# Antibody Fv variants against a Paenibacillus DUF2314 domain-containing protein

Target sequence: MAQQETWLIKHAVTGRSFADSRKQRFDCRLELADGVFRFTLQELPREAAEAIVRFSEELNVFRFVTPADGGPVVKHWYYVTPESVQYHAQIGELTFEAGSEIEYHPEEYWGD

Starting Fv, with heavy and light chains each numbered sequentially: VH: EVQLVQSGPELKKPGASVKVSCKASGYTFTLSYMNWVRQAPGQGLEWMGWIIPKTGSTTYADDFKGRFVFSLDTSVSTAYLQISSLKAEDTAVYYCERGTSSGNWGQGTLVTVSS VL: DIQVTQSPSSLSASVGDRVTITCITSTDVDGWLNWYQQKPGKVPKLLISGASNLKPGVPSRFSGSGSGTDFTLTISSLQPEDVATYYCLQDDMYTSTFGQGTKVEIK

The two are predicted to dock like this:
């Protein structure tokens, strides 16, 4: 069975959620190429996408992965490269990159 | 060191136009949005709106839709506020402010509109 | 635009007093509320970002609290150099709004 993912894009200073896949429908695709995590988001409301652009230097991106066997949730934390944040309003596409991640395993997990 | 350096004071007649500049340095201009803030003599701060340099997108507070226009020139890291059809009640200090958690303000530009 | 109610509009207190200034927003701003200090003749200065994050160099007698719609700036022991007007600024992703300001004076 496929593993499940949820995505959370937050303001790093205030914890404000710009996008939360548990509460909003949007597509998020992650690719790892040449050591770079590349994110493509589709169907975000324009105001949420523009807020992410406004705060390009102050983003936290979280990915929560529930294993297919129903094991404990693994949390991934990505720091976005601010220069990489791009919004293409005509096609409703937000893209950005991160150079690294931090993984949190169940015994170390305390929330968002 | 982050600095926002604004153009000097302006004395204008009603009906004229003014363009205030705000030159940014010490950070990557396209990575922060820019607020404009008005303070009339003896009054509180009023948020006028913002501009996003990466996209050119603008947002204006309701009271500032119309005669107030934000623009920018990214090649010189400068934001502009243009006010047309000046009225006496436009007399104020106008501030630019870097729109992040860092708290960087320009020094303010006094615009005086007098007959 | 969001409505912001800042209170009181002015206050007078003695050195050493605890001072509390309140901002109430018309919608939940998810903790995005800043506090600014403006001394007479000066540009505003950011004191607190994100409701509670004290900026470097700001005296520890200043603190911020609150979430949702109700936010408070506290000066635990008022000092003569704290004479200023204080403003909150909030952000709901669409717009920002300043509170009307609170003028703080020493008796």
């Amino acid at each position: 069975m496929a593993q499940q993912e949820t995505w959370l894009i937050k303001h790093a200073v205030t914890g404000r959620s710009f996008a939360d896949s548990r509460k909003q429908r949007f597509d998020c695709r992650l690719e790892l190429a040449d050591g770079v995590f590349r994110f493509t988001l589709q169907e975000l409301p324009r105001e949420a996408a523009e807020a992410i652009v406004r705060f390009s230097e102050e983003l936290n991106v979280f990915r929560f992965v529930t294993p297919a066997d129903g094991g404990p949730v693994v949390k991934h934390w990505y720091y976005v490269t601010p220069e990489s944040v791009q919004y293409h309003a005509q096609i409703g596409e937000l893209t950005f990159e991160a150079g690294s991640e931090i993984e949190y395993h169940p015994e170390e997990y305390w929330g968002d | 060191e982050v600095q926002l350096v604004q153009s000097g004071p302006e004395l204008k007649k009603p009906g004229a136009s003014v363009k205030v500049s705000c030159k940014a340095s010490g950070y990557t201009f396209t990575l922060s949005y820019m607020n404009w803030v008005r303070q009339a003599p003896g009054q509180g701060l009023e948020w006028m709106g913002w501009i996003i340099p990466k996209t050119g997108s603008t947002t204006y507070a309701d009271d500032f839709k119309g005669r107030f226009v934000f623009s920018l020139d990214t090649s010189v890291s400068t934001a502009y506020l243009q006010i047309s059809s000046l009225k006496a009640e436009d007399t104020a200090v106008y501030y630019c402010e870097r729109g992040t958690s860092s708290g960087n303000w320009g020094q303010g530009t006094l615009v005086t509109v007098s007959s | 635009d969001i409505q912001v109610t800042q209170s009181p509009s002015s206050l007078s207190a003695s050195v050493g007093d605890r001072v509390t200034i309140t901002c109430i927003t018309s919608t939940d701003v998810d903790g995005w509320l800043n506090w600014y200090q403006q001394k007479p003749g000066k540009v505003p200065k950011l004191l607190i970002s994100g409701a509670s994050n004290l900026k470097p160099g700001v005296p520890s007698r200043f603190s911020g609290s609150g979430s949702g719609t109700d936010f408070t700036l506290t000066i635990s022991s008022l000092q003569p150099e704290d004479v200023a007007t204080y403003y909150c600024l909030q952000d709901d992703m669409y717009t920002s709004t300043f509170g009307q300001g609170t003028k703080v004076e020493i008796k």

All structures and binding effects described here come from computation, not from measurement.

## Light p.Gly50His

Light p.Gly50His is predicted to be strongly deleterious relative to the starting Fv, which is our baseline. Gly50, in CDR-L2, only grazes target Thr14, and with histidine there the complex cannot be modelled reliably. A glycine that makes little contact may still matter by leaving room, and an imidazole ring could crowd this target loop.

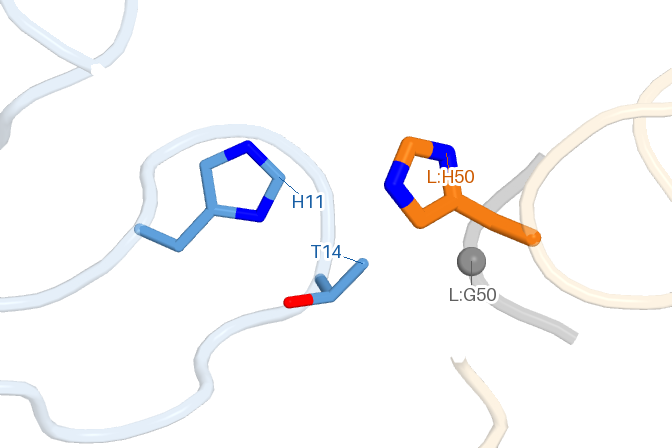
Light p.Gly50His near target His11 and Thr14, with the old side chain gray, the new one orange and target residues blue. Throughout, dashed lines are the polar contacts of just the one model drawn; only those that persist from model to model count as bonds in the text.

## Heavy p.Gly99Asp

Predicted affinity falls sharply with heavy p.Gly99Asp. In the baseline, this CDR-H3 glycine just brushes target Phe55; the variant has no dependable binding geometry. Aspartate might be poorly solvated here, or might disturb the loop beside heavy Arg98, which forms a salt bridge with target Glu57.

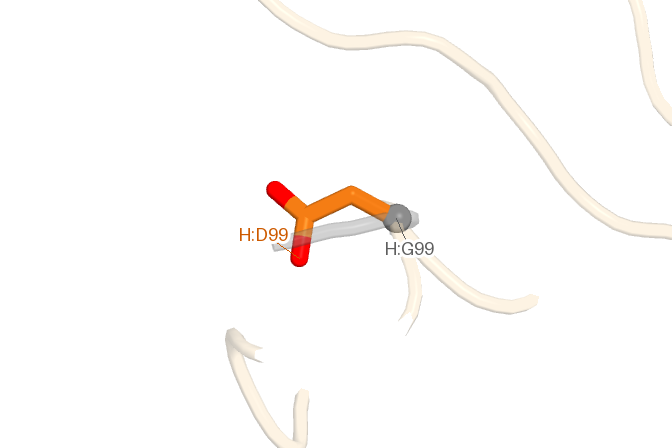
Heavy p.Gly99Asp, with no target residue near enough to be drawn.

## Light p.Gly50Asp

The predicted effect of light p.Gly50Asp is strongly negative. The glancing contact with target Thr14 gives way to an uncertain placement of the Fv. Since histidine and aspartate differ so much in chemistry, the simplest inference is that this position needs glycine's small size or backbone freedom.

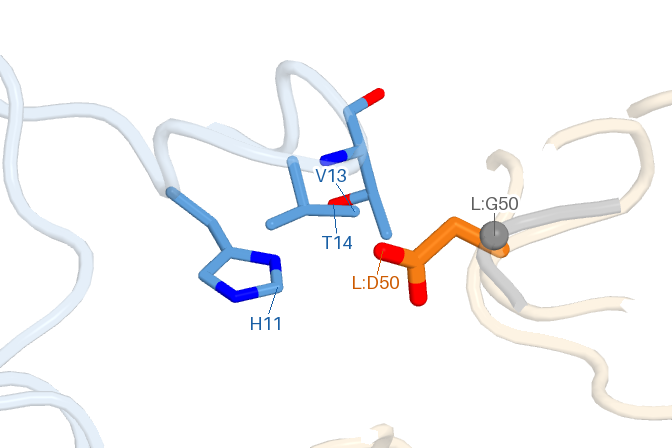
Light p.Gly50Asp, superposed on the baseline pose, with target His11, Val13 and Thr14.

## Heavy p.Tyr33Arg

Heavy p.Tyr33Arg is predicted to be highly deleterious. Tyr33, in CDR-H1, lies against Arg54 and Phe55 of a target helix, both natural partners for an aromatic ring. No convincing complex emerges with arginine, plausibly because it removes the ring and brings a positive charge up to target Arg54.

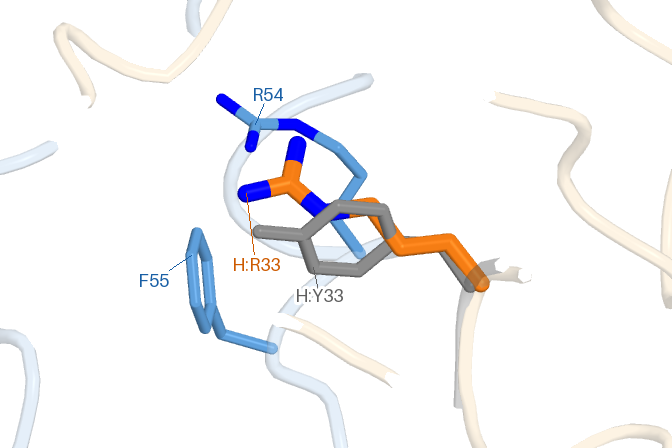
Heavy p.Tyr33Arg, overlaid on the baseline pose, beside target Arg54 and Phe55.

## Heavy p.Lys54Arg/light p.Met93Gly

With heavy p.Lys54Arg/light p.Met93Gly, predicted affinity falls steeply. Heavy Lys54, in CDR-H2, rests on target Val53 and hydrogen-bonds to the backbone of target Pro82 and Val85. Light Met93, in CDR-L3, packs against target Arg16 and Ala51. The variant's interface is too uncertain to read. Arginine keeps the charge but changes the donor geometry, while glycine removes a packing side chain, so either could be responsible.

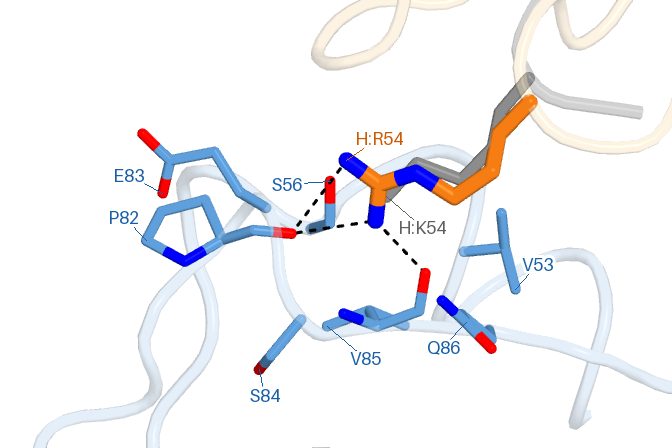
Heavy p.Lys54Arg among target residues including Val53, Pro82 and Val85.

## Heavy p.Lys54Arg/p.Thr100Pro

The pair heavy p.Lys54Arg/p.Thr100Pro also has a large negative predicted effect, and yields no trustworthy pose. Heavy Thr100 makes only marginal contact with target Glu58, but proline would restrict the CDR-H3 backbone next to heavy Ser101, which engages target Val13 and Glu58. That possible cost cannot be separated from a disturbance of the lysine's hydrogen bonds.

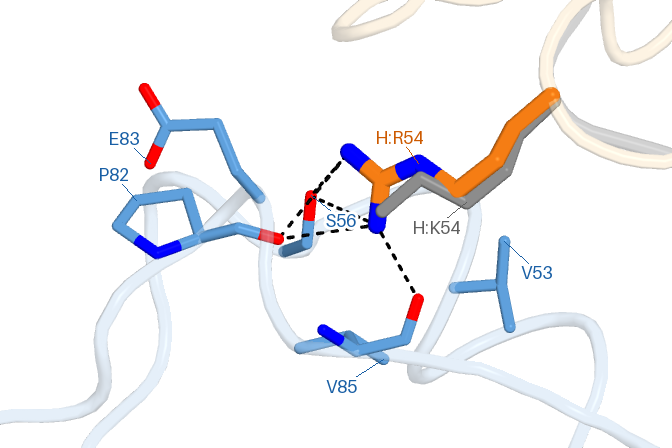
Heavy p.Lys54Arg with target Val53, Ser56, Pro82, Glu83 and Val85.

## Light p.Asp91Glu

Though chemically conservative, light p.Asp91Glu is predicted to be severely deleterious. Asp91, in CDR-L3, forms salt bridges with target Arg16 and Arg54, and its backbone also hydrogen-bonds to that Arg16. Glutamate leaves the binding mode unresolved. Because the charge is preserved, reach is the likely issue: an extra methylene may carry the carboxylate out of register with the arginines.

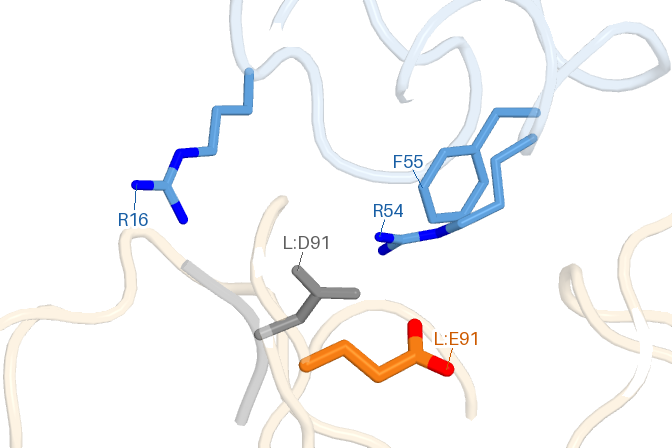
Light p.Asp91Glu with target Arg16, Arg54 and Phe55.

## Heavy p.Lys54Arg/p.Gly99Asp

Predicted affinity falls far below the baseline for heavy p.Lys54Arg/p.Gly99Asp. Neither the lysine's contacts around target Pro82 nor the glycine's approach to target Phe55 has a reliable counterpart in the variant. Aspartate at heavy position 99 has this effect alone, so we learn only that arginine does not rescue it.

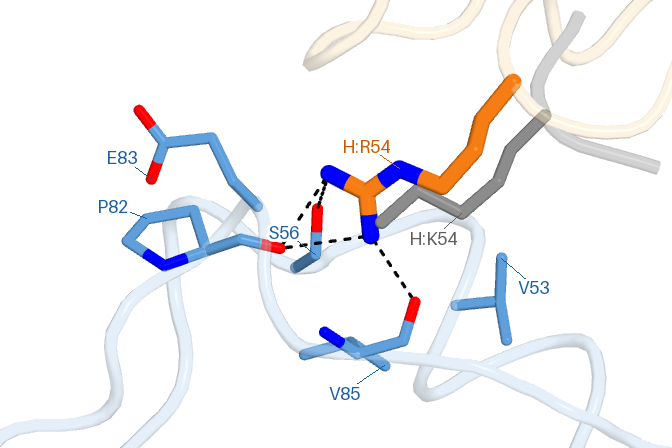
Heavy p.Lys54Arg shown against target Val53, Ser56, Pro82, Glu83 and Val85.

## Heavy p.Tyr33Phe/light p.Trp32Phe

Heavy p.Tyr33Phe/light p.Trp32Phe is predicted to be beneficial. Heavy Phe33 retains the tyrosine's packing on target Arg54 and Phe55, suggesting that the hydroxyl is dispensable. In CDR-L1, light Phe32 keeps the tryptophan's contacts with target His11, Arg16 and Phe55, and adds target Thr14. The smaller ring may settle more comfortably against that loop, although the gain cannot be assigned to either substitution alone. Both are carried into the new baseline.

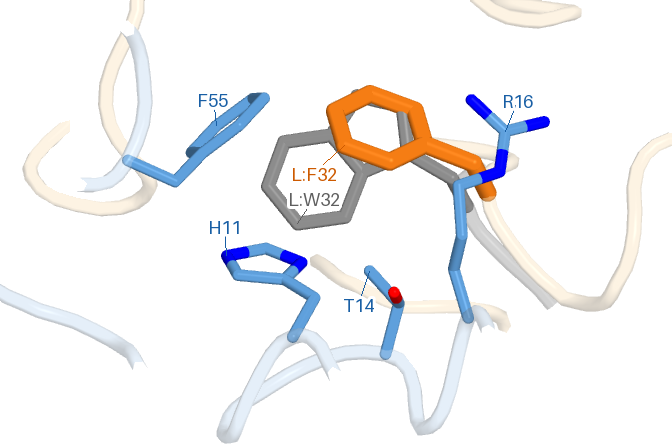
Light p.Trp32Phe among target His11, Thr14, Arg16 and Phe55.

## Heavy p.Ile52His/light p.Gly50Thr

For heavy p.Ile52His/light p.Gly50Thr, the predicted effect is strongly negative, with no well-defined complex. In the current baseline, heavy Ile52 of CDR-H2 packs along target Glu50 and Arg54, and a flat, polar histidine may fit there poorly. Threonine, meanwhile, adds bulk where light Gly50 skims target Thr14. The result agrees with a need for that glycine, but does not test it independently.

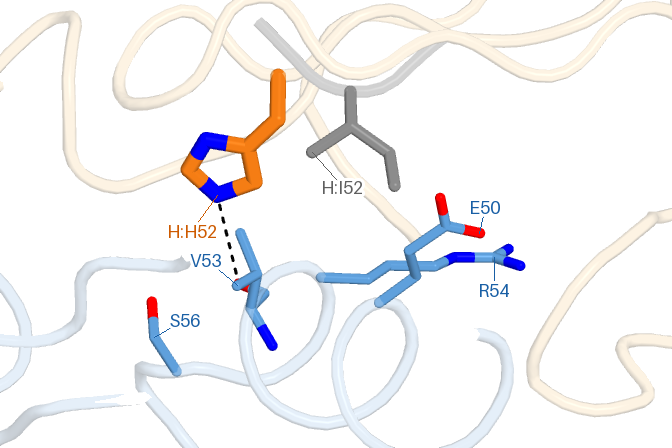
Heavy p.Ile52His with target Glu50, Val53, Arg54 and Ser56.

## Heavy p.Phe33Leu

Heavy p.Phe33Leu brings a large fall in predicted affinity. Phenylalanine sits against target Arg54 and Phe55, whereas leucine gives no credible bound arrangement. Tyrosine and phenylalanine both support the modelled interface and arginine and leucine do not, so hydrophobicity alone seems insufficient. A flat aromatic face probably matters, perhaps through a cation–π interaction with the target arginine.

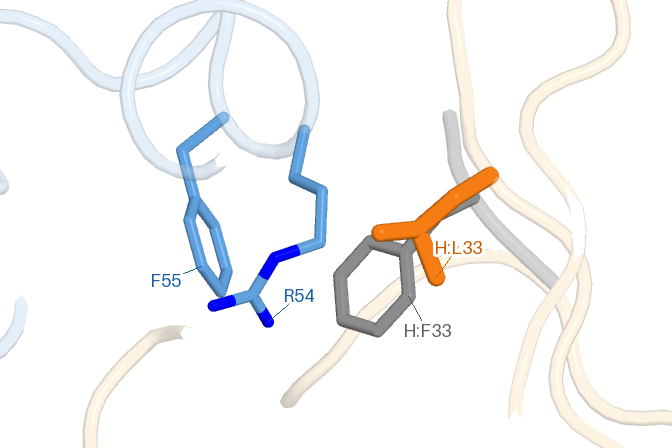
Heavy p.Phe33Leu, placed on the baseline pose, next to target Arg54 and Phe55.

## Light p.Tyr94Lys

Predicted affinity rises with light p.Tyr94Lys, and the substitution joins the baseline. Both side chains at this CDR-L3 position pack against target Glu47. Lysine offers a complementary charge, which may explain the gain, though no salt bridge to the glutamate is modelled. One does appear elsewhere, between light Asp30 and target Arg16, so part of the benefit may be indirect.

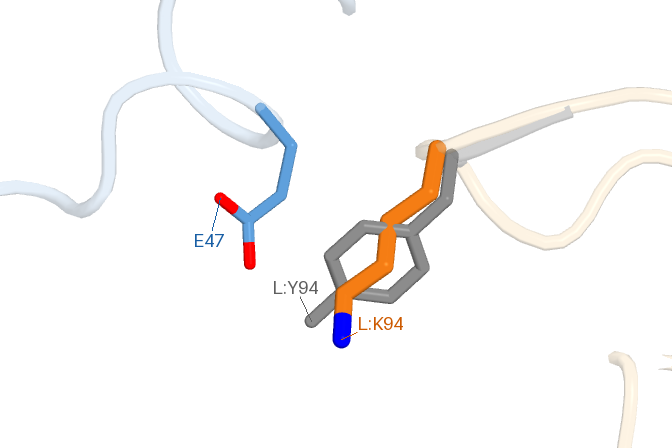
Light p.Tyr94Lys beside target Glu47.

## Heavy p.Trp50Asp/p.Lys54His

The combination heavy p.Trp50Asp/p.Lys54His is predicted to be very deleterious. In the baseline, heavy Trp50 of CDR-H2 packs on target Arg54, while heavy Lys54 reaches the backbone of target Pro82 and Val85. The variant cannot be positioned with confidence. Aspartate could in principle pair with the arginine, but it gives up a broad ring surface, and histidine is shorter than lysine and mostly uncharged. Either loss could account for the result.

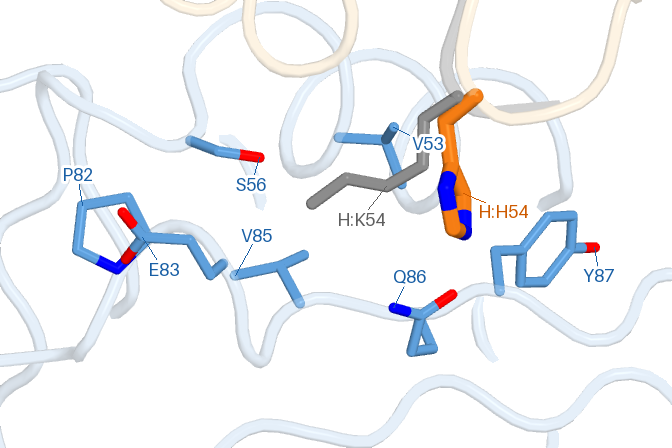
Heavy p.Lys54His, superposed on the baseline pose, near target residues including Val53, Pro82 and Val85.

## Heavy p.Lys54Ile/light p.Val29Glu

Heavy p.Lys54Ile/light p.Val29Glu has a markedly negative predicted effect, and its contacts cannot be read reliably. Isoleucine might still pack on target Val53, but its side chain cannot donate the lysine's hydrogen bonds. Light Val29 hydrogen-bonds to target Arg16 through its backbone, so glutamate need not add attraction there and could instead unsettle CDR-L1. Again, the two effects are confounded.

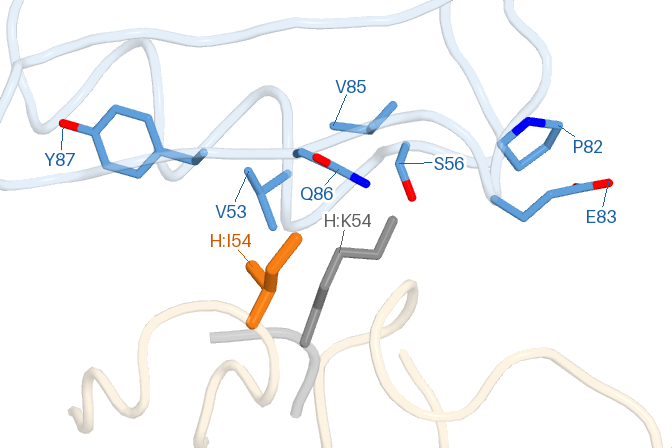
Heavy p.Lys54Ile surrounded by target residues including Val53, Pro82 and Val85.

## Heavy p.Ser57Asn

Heavy p.Ser57Asn is predicted to be deleterious, though less drastically. Asparagine preserves this CDR-H2 serine's hydrogen bond to target Glu50. However, heavy Ile52 no longer packs on that glutamate, and the salt bridge between light Asp30 and target Arg16 disappears. The longer side chain may keep its own bond at the cost of a small shift across the interface. The baseline keeps serine.

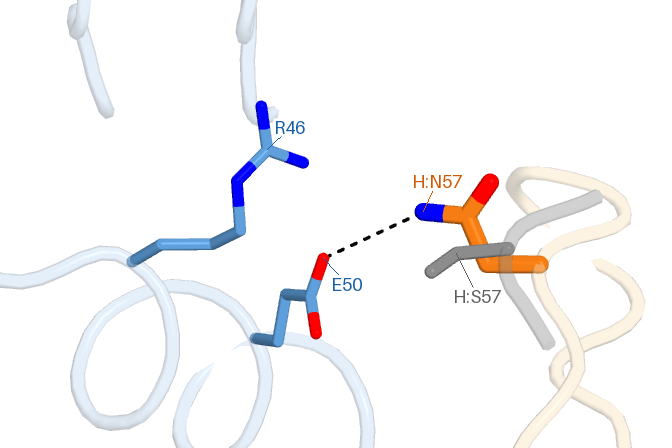
Heavy p.Ser57Asn with target Arg46 and Glu50.

## The resulting Fv

The best design overall carries heavy p.Tyr33Phe and light p.Trp32Phe/p.Tyr94Lys. Its predicted binding is much better than that of the starting Fv, and its interface is modelled with confidence.

Final sequence: VH: EVQLVQSGPELKKPGASVKVSCKASGYTFTLSFMNWVRQAPGQGLEWMGWIIPKTGSTTYADDFKGRFVFSLDTSVSTAYLQISSLKAEDTAVYYCERGTSSGNWGQGTLVTVSS VL: DIQVTQSPSSLSASVGDRVTITCITSTDVDGFLNWYQQKPGKVPKLLISGASNLKPGVPSRFSGSGSGTDFTLTISSLQPEDVATYYCLQDDMKTSTFGQGTKVEIK

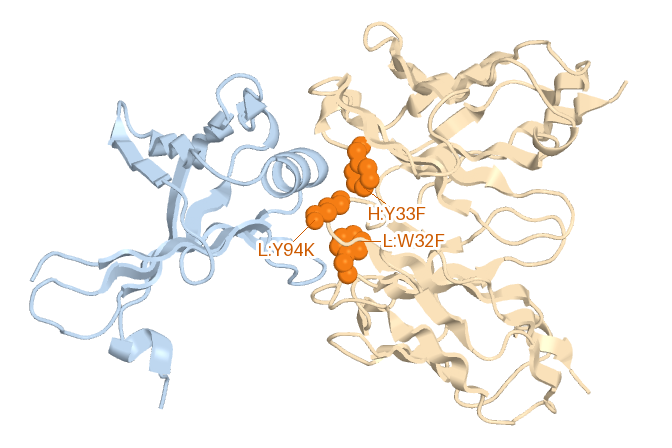
The whole final complex, with the target pale blue, the Fv pale orange and the side chains that differ from the start as orange spheres.

## What this target wants from a binder

The modelled interface centres on target Arg16, Arg54 and Phe55. The predictions favor an aromatic ring at heavy position 33, and the best design has phenylalanine both there and at light position 32, with heavy Trp50 and Ile52 also packing on target Arg54. They favor the short carboxylate of light Asp91, which in the final model forms a salt bridge with target Arg54, while light Asp30 pairs with target Arg16.

Around this centre, the predictions favor lysine over tyrosine at light position 94, facing target Glu47, and serine over asparagine at heavy position 57, facing target Glu50. Heavy Arg98 supplies the countercharge for target Glu57, though it is never varied. Heavy Lys54 looks worth keeping for its hydrogen bonds to the target backbone, with the caveat that it is only ever replaced alongside another residue.

The predictions argue against filling the space at light Gly50, placing aspartate at heavy Gly99, lengthening light Asp91 or removing the ring at heavy position 33. On this surface, keeping a residue's charge or hydrophobicity appears not to be enough unless its length and shape also fit.